# A nanobody against a helical face of a DUF2019 protein

A glutamate projects from a helix of the target, a DUF2019 domain-containing protein from Gammaproteobacteria, into a cradle of hydrogen bonds formed by the nanobody's CDR2 loop. All structures and binding outcomes described here are computed, not measured.

Target sequence: MAISEGDWNKFKELRKIALERFHLGVLSNAKSVSENEALSPVNRYRTLCRLVMGRDKDIVRIFDGFSRSWALDSLALMVAHDLLTDTELEVLSEGARDAISYAVRQPYEINWVDLPESAP

Starting nanobody: EVQLVESGGGLVQPGGSLTLSCAASGFTDDIIYMAWYRQAPGKKRELVAGVTLEGSTLYMDSVKGRFTISRDNAKNSVYLQMNSLRAEDTAVYYCAADTVMNWEYRYWGQGTLVTVSS

Predicted starting complex, target first:
């Protein structure tokens, strides 16, 4: 389905905002992981690896398909990961907003690794 | 204490110009997004323009080409240059800021009134 030219132009603008938020969110989470002194250094390292590798897969899924045919799906993924606000989405036409309205927001969380050392 | 303080509102004739300013203070986290919203009587608050830490911008169609958002990261300030003002631009204008941890515009200013009339 072809996206309107107006919505395509807004998609390009919204995508830049979402991508910056994605990167800054990963960096903020990495800082939180690194500073969590309740976890051992090895578990902080394990958590950091899990974080970065998981987000690296997501960035490809959400952002790599830069095309008119993918734009609405990409927007839905950006909304699903809480990278764009409802008020920002208002720059899109009603048709585009309706097409992505199925997206359910699931903000990113840190998936902590907290594995105890084996007892002797 | 976190504060956003808007200034620059006032009465202006149609076709005129105003510059709104918003100074942020008391933030301990980076401000990653700053925006201007407006609310006219009887209408819901709407996004006018936004700008990211790296300078990417977003505008509503009704203001694009007439309004310019900019920010000064060293001063934690955001500006809205409003040109070719119309009666429809009459509203209370609000500054909003979001930190690295939350994009929902957790912090709001008190608003500055812009009136466009002859």
């Amino acid at each position: 389905m072809a996206i309107s030219e107006g919505d395509w132009n807004k998609f390009k603008e919204l995508r830049k905002i979402a991508l910056e938020r994605f990167h800054l969110g990963v960096l903020s989470n990495a800082k939180s992981v690194s500073e969590n002194e309740a976890l051992s250094p090895v578990n902080r390292y394990r958590t950091l690896c899990r974080l970065v590798m998981g987000r690296d897969k997501d960035i490809v899924r959400i952002f790599d398909g830069f095309s008119r045919s993918w734009a609405l799906d990409s927007l839905a993924l950006m909304v699903a990961h809480d990278l764009l606000t409802d008020t920002e989405l208002e720059v899109l036409s009603e048709g585009a907003r309706d097409a992505i309205s199925y997206a359910v927001r699931q903000p990113y969380e840190i998936n902590w690794v907290d594995l105890p050392e084996s007892a002797p | 204490e976190v504060q956003l303080v808007e200034s620059g509102g006032g009465l202006v004739q149609p076709g005129g110009s105003l510059t709104l300013s918003c100074a942020a203070s008391g933030f301990t986290d980076d401000i990653i997004y700053m925006a201007w919203y407006r609310q006219a009587p009887g209408k819901k608050r709407e996004l006018v323009a936004g700008v990211t830490l790296e300078g990417s911008t977003l505008y509503m169609d009704s203001v694009k080409g007439r309004f310019t958002i900019s920010r000064d990261n060293a001063k934690n300030s955001v500006y809205l240059q409003m040109n070719s003002l119309r009666a429809e631009d009459t509203a209370v204008y609000y500054c909003a800021a979001d930190t690295v941890m939350n994009w929902e515009y957790r912090y709001w200013g008190q608003g500055t009134l812009v009136t466009v009339s002859s």

That glutamate is target Glu20, held by binder Thr52 and the backbone of Leu53 and Glu54. Numbering runs sequentially along each chain, not by an antibody scheme. Every replacement is made in the binder, and each variant is ranked against the reference, the best design so far.

## CDR2 beside target Lys16

Trial 1 combines Ser56Phe with Glu104Gln. The serine only grazes target Lys16, and the CDR3 glutamate has no stable partner. The result is a large predicted gain, and both replacements enter the reference. Phe56 lies against Lys16, while Gln104 remains unengaged. The ring plausibly covers the lysine's hydrocarbon stem, though removing a negative charge may also contribute.

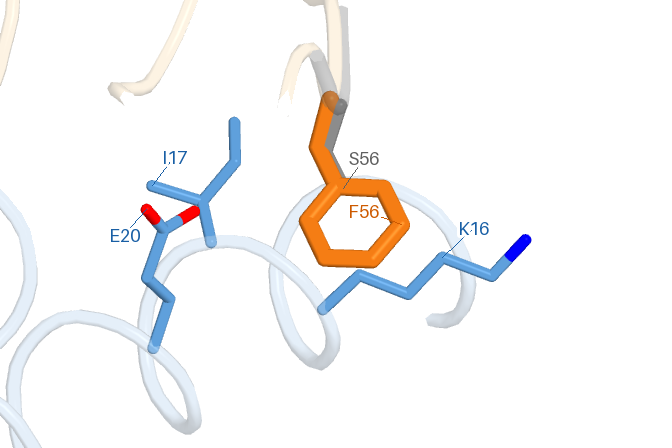
Ser56Phe, with the old side chain gray, the new one orange, and target Lys16, Ile17 and Glu20 blue. Each close-up shows one of several predicted models, with close polar atoms joined by dashes; only those that persist from model to model count as bonds in the text.

Trial 2, Phe56Pro, exchanges that ring on target Lys16 for proline. Predicted affinity falls sharply, and no reliable binding geometry emerges. Proline has little reach and restricts the backbone, so it may distort CDR2.

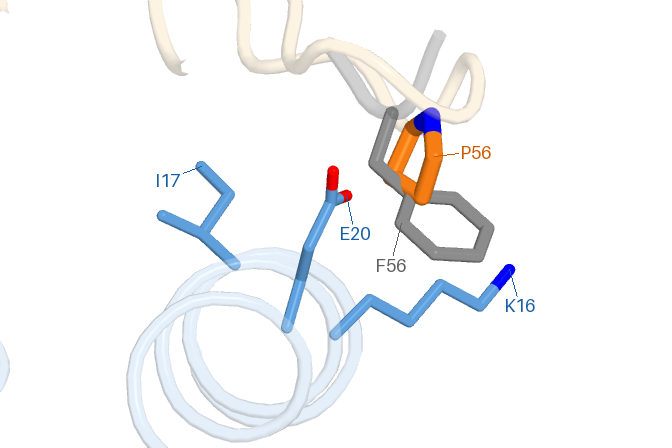
Phe56Pro beside target Lys16, Ile17 and Glu20.

Trial 3 pairs Phe56Gly with Tyr59Arg, changing the Lys16 contact and a residue whose backbone hydrogen-bonds to target Lys10. The variant greatly underperforms in silico and cannot be placed with confidence. Lost packing or repulsion between arginine and Lys10 could be responsible.

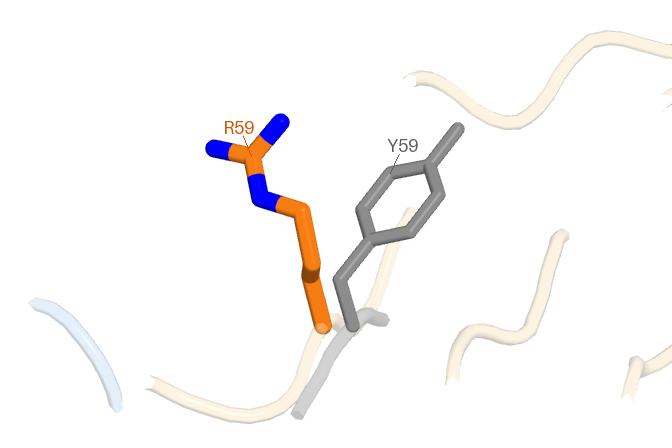
Tyr59Arg, with no target residue near enough to draw.

## The pocket between the helices and the Glu20 cradle

Trial 4 makes Leu58Tyr. The leucine nestles among target Leu14, Ile17, Glu88 and Val91. The modelled interaction gets much weaker, leaving no dependable pose. Tyrosine is probably too long and polar for this largely hydrophobic pocket.

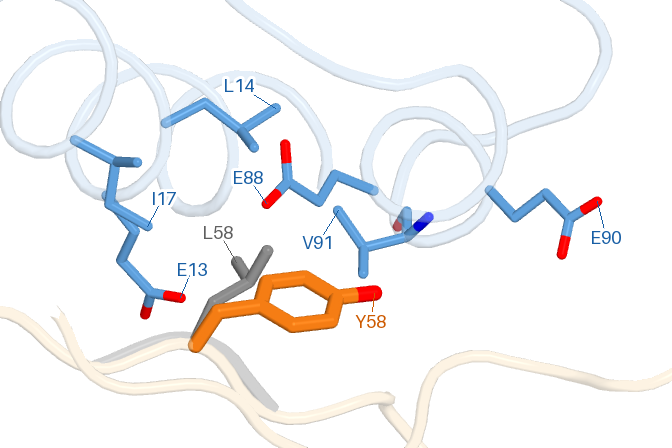
Leu58Tyr laid onto the reference pose, with target Leu14, Ile17, Glu88 and Val91.

Trial 5, Leu58Val, puts a smaller hydrocarbon in the same pocket. It is computed to be highly unfavorable, and the complex is uncertain. Hydrophobicity alone seems insufficient, since valine branches earlier and lacks leucine's reach.

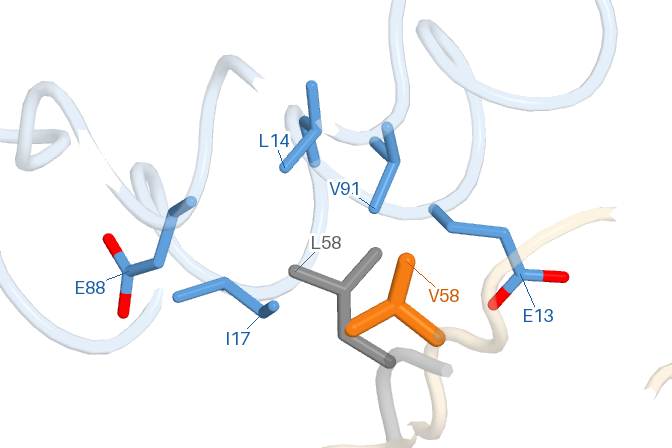
Leu58Val among target Leu14, Ile17, Glu88 and Val91.

Trial 6 makes Glu54Ser. The binder glutamate rests against target Glu20 despite their like charges, and bonds to it through the backbone. Predicted affinity falls. Serine keeps the backbone bond, adds a side-chain hydrogen bond and removes the repulsion, so the contacts do not explain the loss.

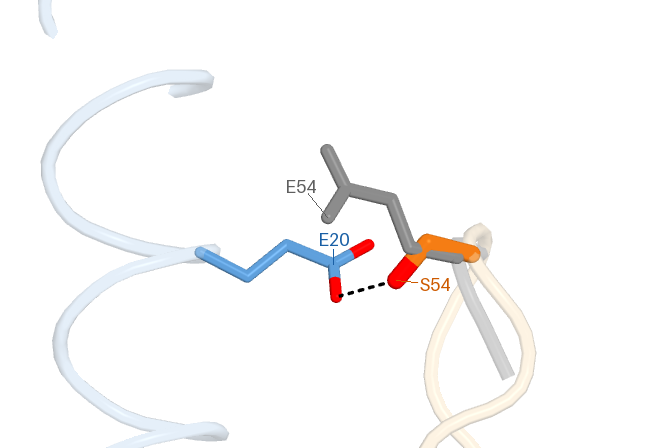
Glu54Ser beside target Glu20.

Trial 7 combines Glu54Gly and Leu58Gly, removing the side chains that meet target Glu20 and the pocket. A large predicted loss follows, without a trustworthy pose. An empty pocket is a likely cause, although two glycines could also loosen the loop.

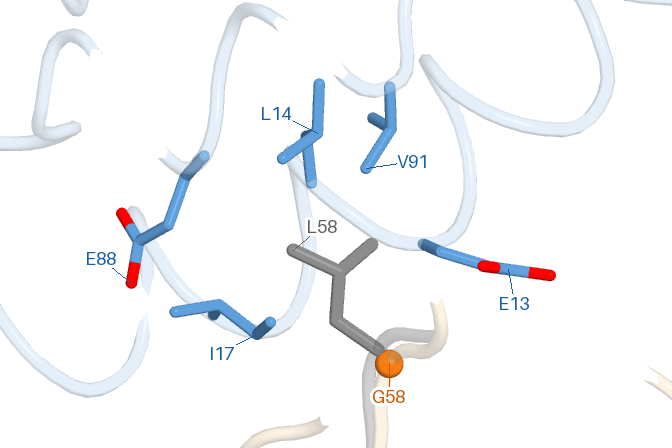
Leu58Gly laid onto the reference pose, with target Leu14, Ile17, Glu88 and Val91.

## Around target Arg21 and Glu88

Trial 8 introduces Tyr33Phe in CDR1 and Trp103Ile in CDR3. The tyrosine touches and hydrogen-bonds to target Glu88, while the tryptophan leans on target Arg21. The pair outperforms in silico and is carried forward.

Phe33 now meets target Ile17 and Glu88, and Ile103 contacts target Arg21, Leu83, Leu84 and Thr85. Binder Asp98 gains a salt bridge to Arg21 while approaching Glu88, and binder Val100 reaches target Leu24. The smaller isoleucine may let CDR3 settle closer, but this trial cannot apportion the credit.

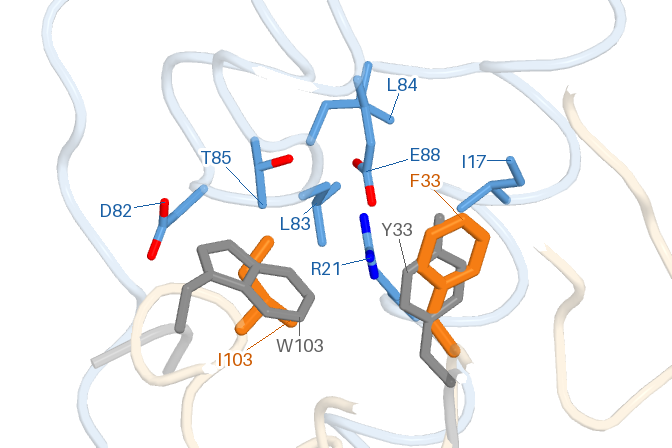
Trp103Ile and Tyr33Phe with target Ile17, Arg21, Asp82 to Thr85, and Glu88.

Trial 9 applies Phe33His and Phe56Gln to the rings covering target Ile17, Glu88 and Lys16. The modelled interaction gets far weaker. The nanobody shifts, and although Gln56 still touches Lys16, His33 only brushes target Arg21. Binder Met101 gains contact with Arg21, but the Asp98 salt bridge and the Val100 packing disappear. The more polar pair may seat the binder less well.

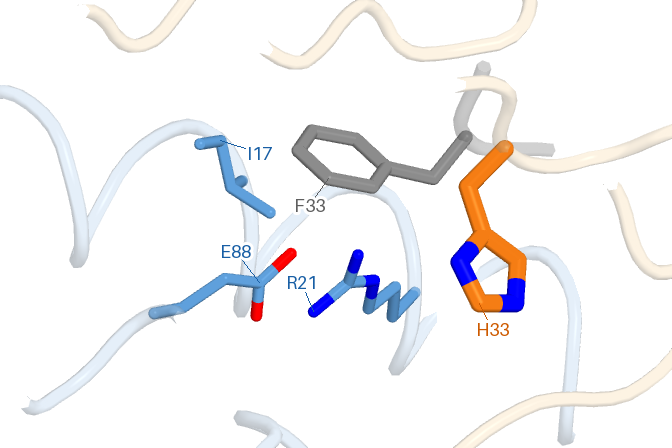
Phe33His near target Ile17, Arg21 and Glu88.

Trial 10 joins Thr52Val with Ile103Val. The threonine lies on target Ile17 and Glu20 and hydrogen-bonds to the latter; the isoleucine spans target Arg21 and the Leu83 to Thr85 loop. Predicted affinity falls steeply, and the pose is unresolved. One valine removes a bonding hydroxyl and the other shortens a packing side chain, so either could be responsible.

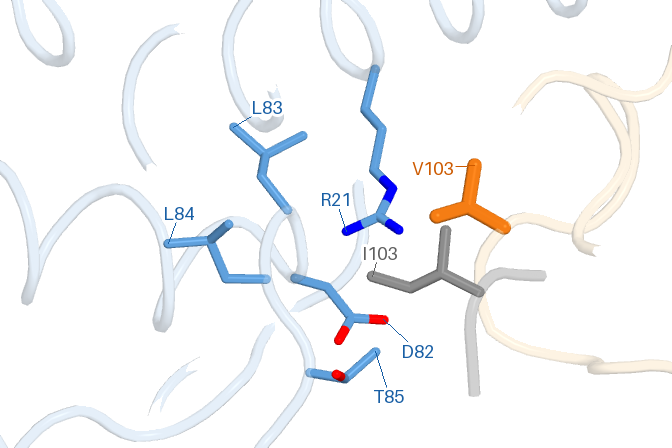
Ile103Val beside target Arg21 and Asp82 to Thr85.

Trial 11 makes Asp98Ile. The aspartate forms a salt bridge with target Arg21 but also sits near the negative target Glu88. Predicted affinity rises, and this variant becomes the reference. Ile98 only skims target Arg21, Thr85 and Glu88. Binder Ile103 trades Arg21 for target Asp82, and binder Arg106 loses a hydrogen bond to Thr85. With so little new packing, the benefit probably comes from relieving repulsion and avoiding the cost of stripping water from a carboxylate.

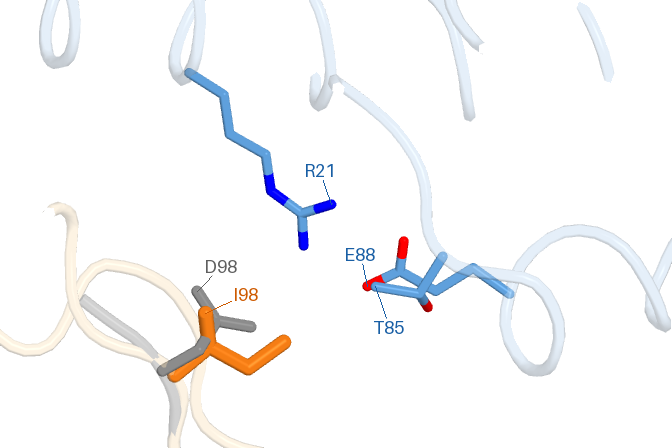
Asp98Ile with target Arg21, Thr85 and Glu88.

## CDR2 and CDR1 along the Glu20 helix

Trial 12, Glu54Ala, trims the acidic side chain lying against target Glu20. Predicted affinity is essentially unchanged, and the reference keeps its glutamate. The backbone bond survives, and binder Leu53 now touches target Leu24. Lost packing may be offset by this contact and by reduced repulsion.

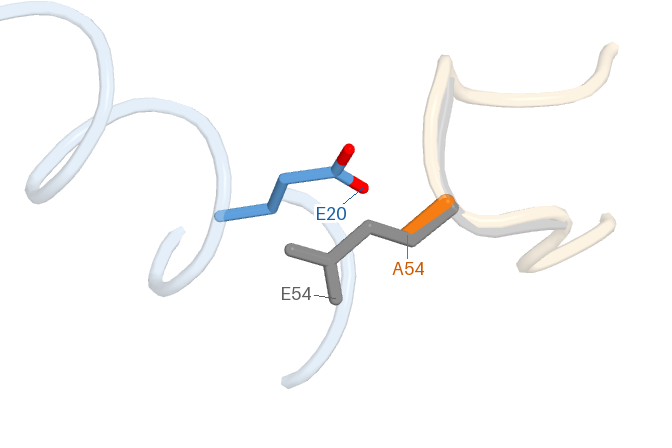
Glu54Ala beside target Glu20.

Trial 13 combines Leu58Phe and Tyr59Trp, enlarging the pocket residue and its neighbor, whose backbone bonds to target Lys10. The pair is computed to be strongly unfavorable. In a shifted pose, Phe58 retains target Glu88 and Val91 but loses Leu14 and Ile17, and Trp59 has no lasting partner. Despite new contacts elsewhere, binder Ile32 leaves target Leu24 and binder Tyr37 leaves target Thr87. The added bulk seems to push the surfaces out of register.

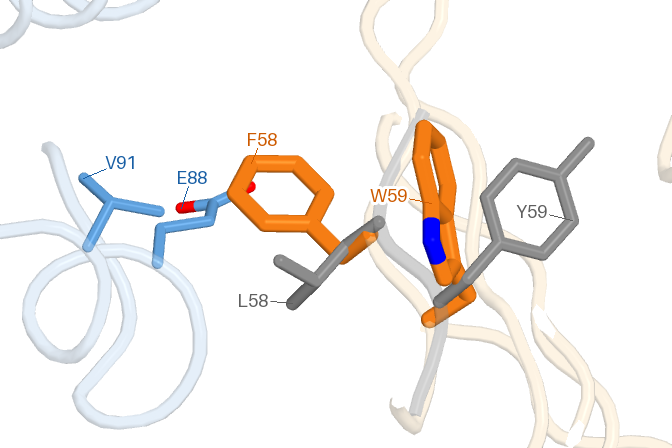
Leu58Phe and Tyr59Trp with target Glu88 and Val91, the old binder laid onto the new pose.

Trial 14 alters the same pocket and Lys10 contacts with Leu58Thr and Tyr59Glu. The predicted loss is large, and no convincing complex results. Short, polar threonine probably fills the pocket poorly, though the glutamate's effect cannot be separated.

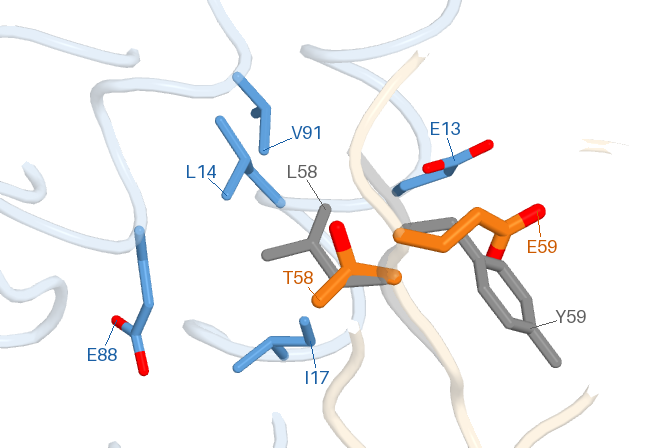
Leu58Thr and Tyr59Glu laid onto the reference pose, with target Glu13, Leu14, Ile17, Glu88 and Val91.

Trial 15 pairs Phe33Tyr with Glu54Ala. In this reference the phenylalanine lightly touches target Ile17, Arg21 and Glu88, and the glutamate rests on target Glu20. The variant underperforms in silico. Tyr33 packs against Glu88 and hydrogen-bonds to it, while binder Leu53 loses its backbone bond to Glu20. Because Glu54Ala alone is neutral, the added hydroxyl is the likelier cause.

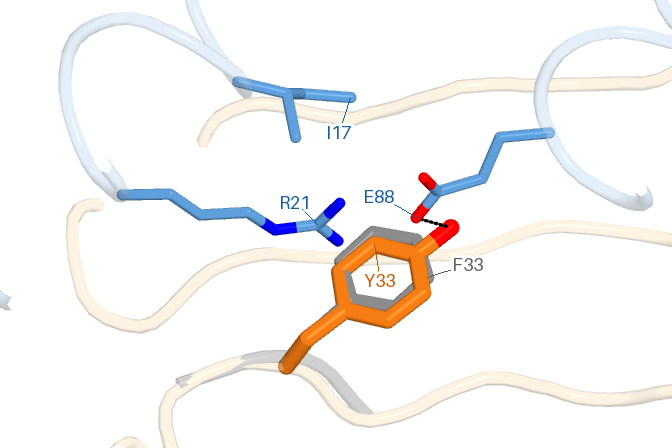
Phe33Tyr near target Ile17, Arg21 and Glu88.

Trial 16 makes Glu54Ser and Phe56Asn, at the contacts with target Glu20 and Lys16 respectively. The modelled interaction holds about level, and the reference stands. Both new side chains hydrogen-bond to Glu20, Asn56 still lies against Lys16, and binder Leu53 reaches target Leu24. In this combination, polar bonding can apparently make up for the missing ring.

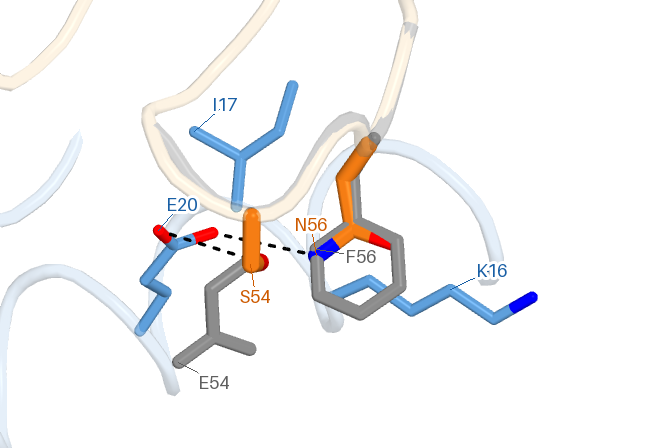
Phe56Asn and Glu54Ser with target Lys16, Ile17 and Glu20.

Trial 17, Phe33Leu, replaces the ring that skims target Ile17, Arg21 and Glu88. The outcome is a predicted loss. Leucine keeps faint contact with Arg21 and Glu88 but misses Ile17, while binder Gln104 gains contact with target Arg105. A flat ring may fill this space better.

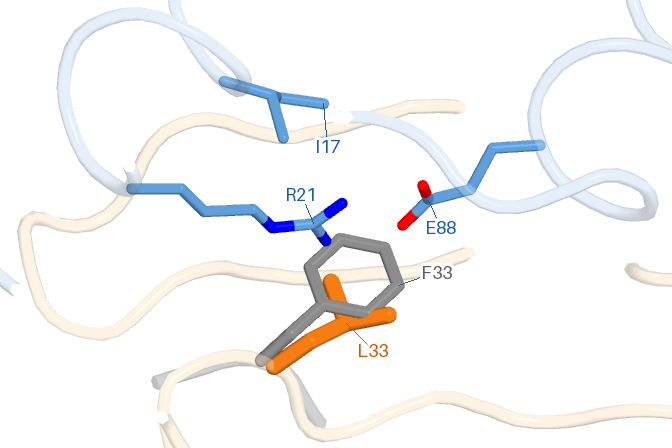
Phe33Leu near target Ile17, Arg21 and Glu88.

## The whole interface

The top-ranked design is the reference from trial 11, carrying Tyr33Phe, Ser56Phe, Asp98Ile, Trp103Ile and Glu104Gln. It far outperforms the starting nanobody in silico, and its interface is predicted with confidence.

Final nanobody: EVQLVESGGGLVQPGGSLTLSCAASGFTDDIIFMAWYRQAPGKKRELVAGVTLEGFTLYMDSVKGRFTISRDNAKNSVYLQMNSLRAEDTAVYYCAAITVMNIQYRYWGQGTLVTVSS

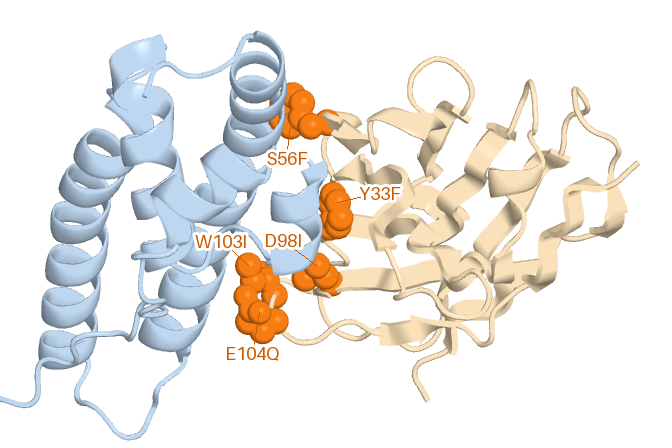
The final complex, with the target pale blue, the binder pale orange and side chains that differ from the start as orange spheres.

The predictions favor leucine at binder position 58, in the pocket lined by target Leu14, Ile17, Glu88 and Val91. Every variant with a larger or smaller residue there shows a large predicted loss. They also favor keeping Thr52 and the CDR2 backbone around target Glu20. Binder position 54 accepts glutamate or alanine. Position 56 suits phenylalanine against target Lys16, or asparagine when paired with Ser54, whereas variants with proline or glycine fare poorly.

Near target Arg21 and Glu88, the preferred binder residues are nonpolar: phenylalanine at 33, and isoleucine in place of aspartate at 98. In the best model, binder Ile103 and Gln104 meet the target loop at Asp82, while Ile32 and Val100 cover target Leu24. The framework adds contacts that no trial varies, including Tyr37 with target Thr87 and salt bridges to target Lys10, Glu13 and Glu90.

Overall, the predictions favor close shape matching, and argue against adding a hydroxyl or a charge merely because it can form another bond.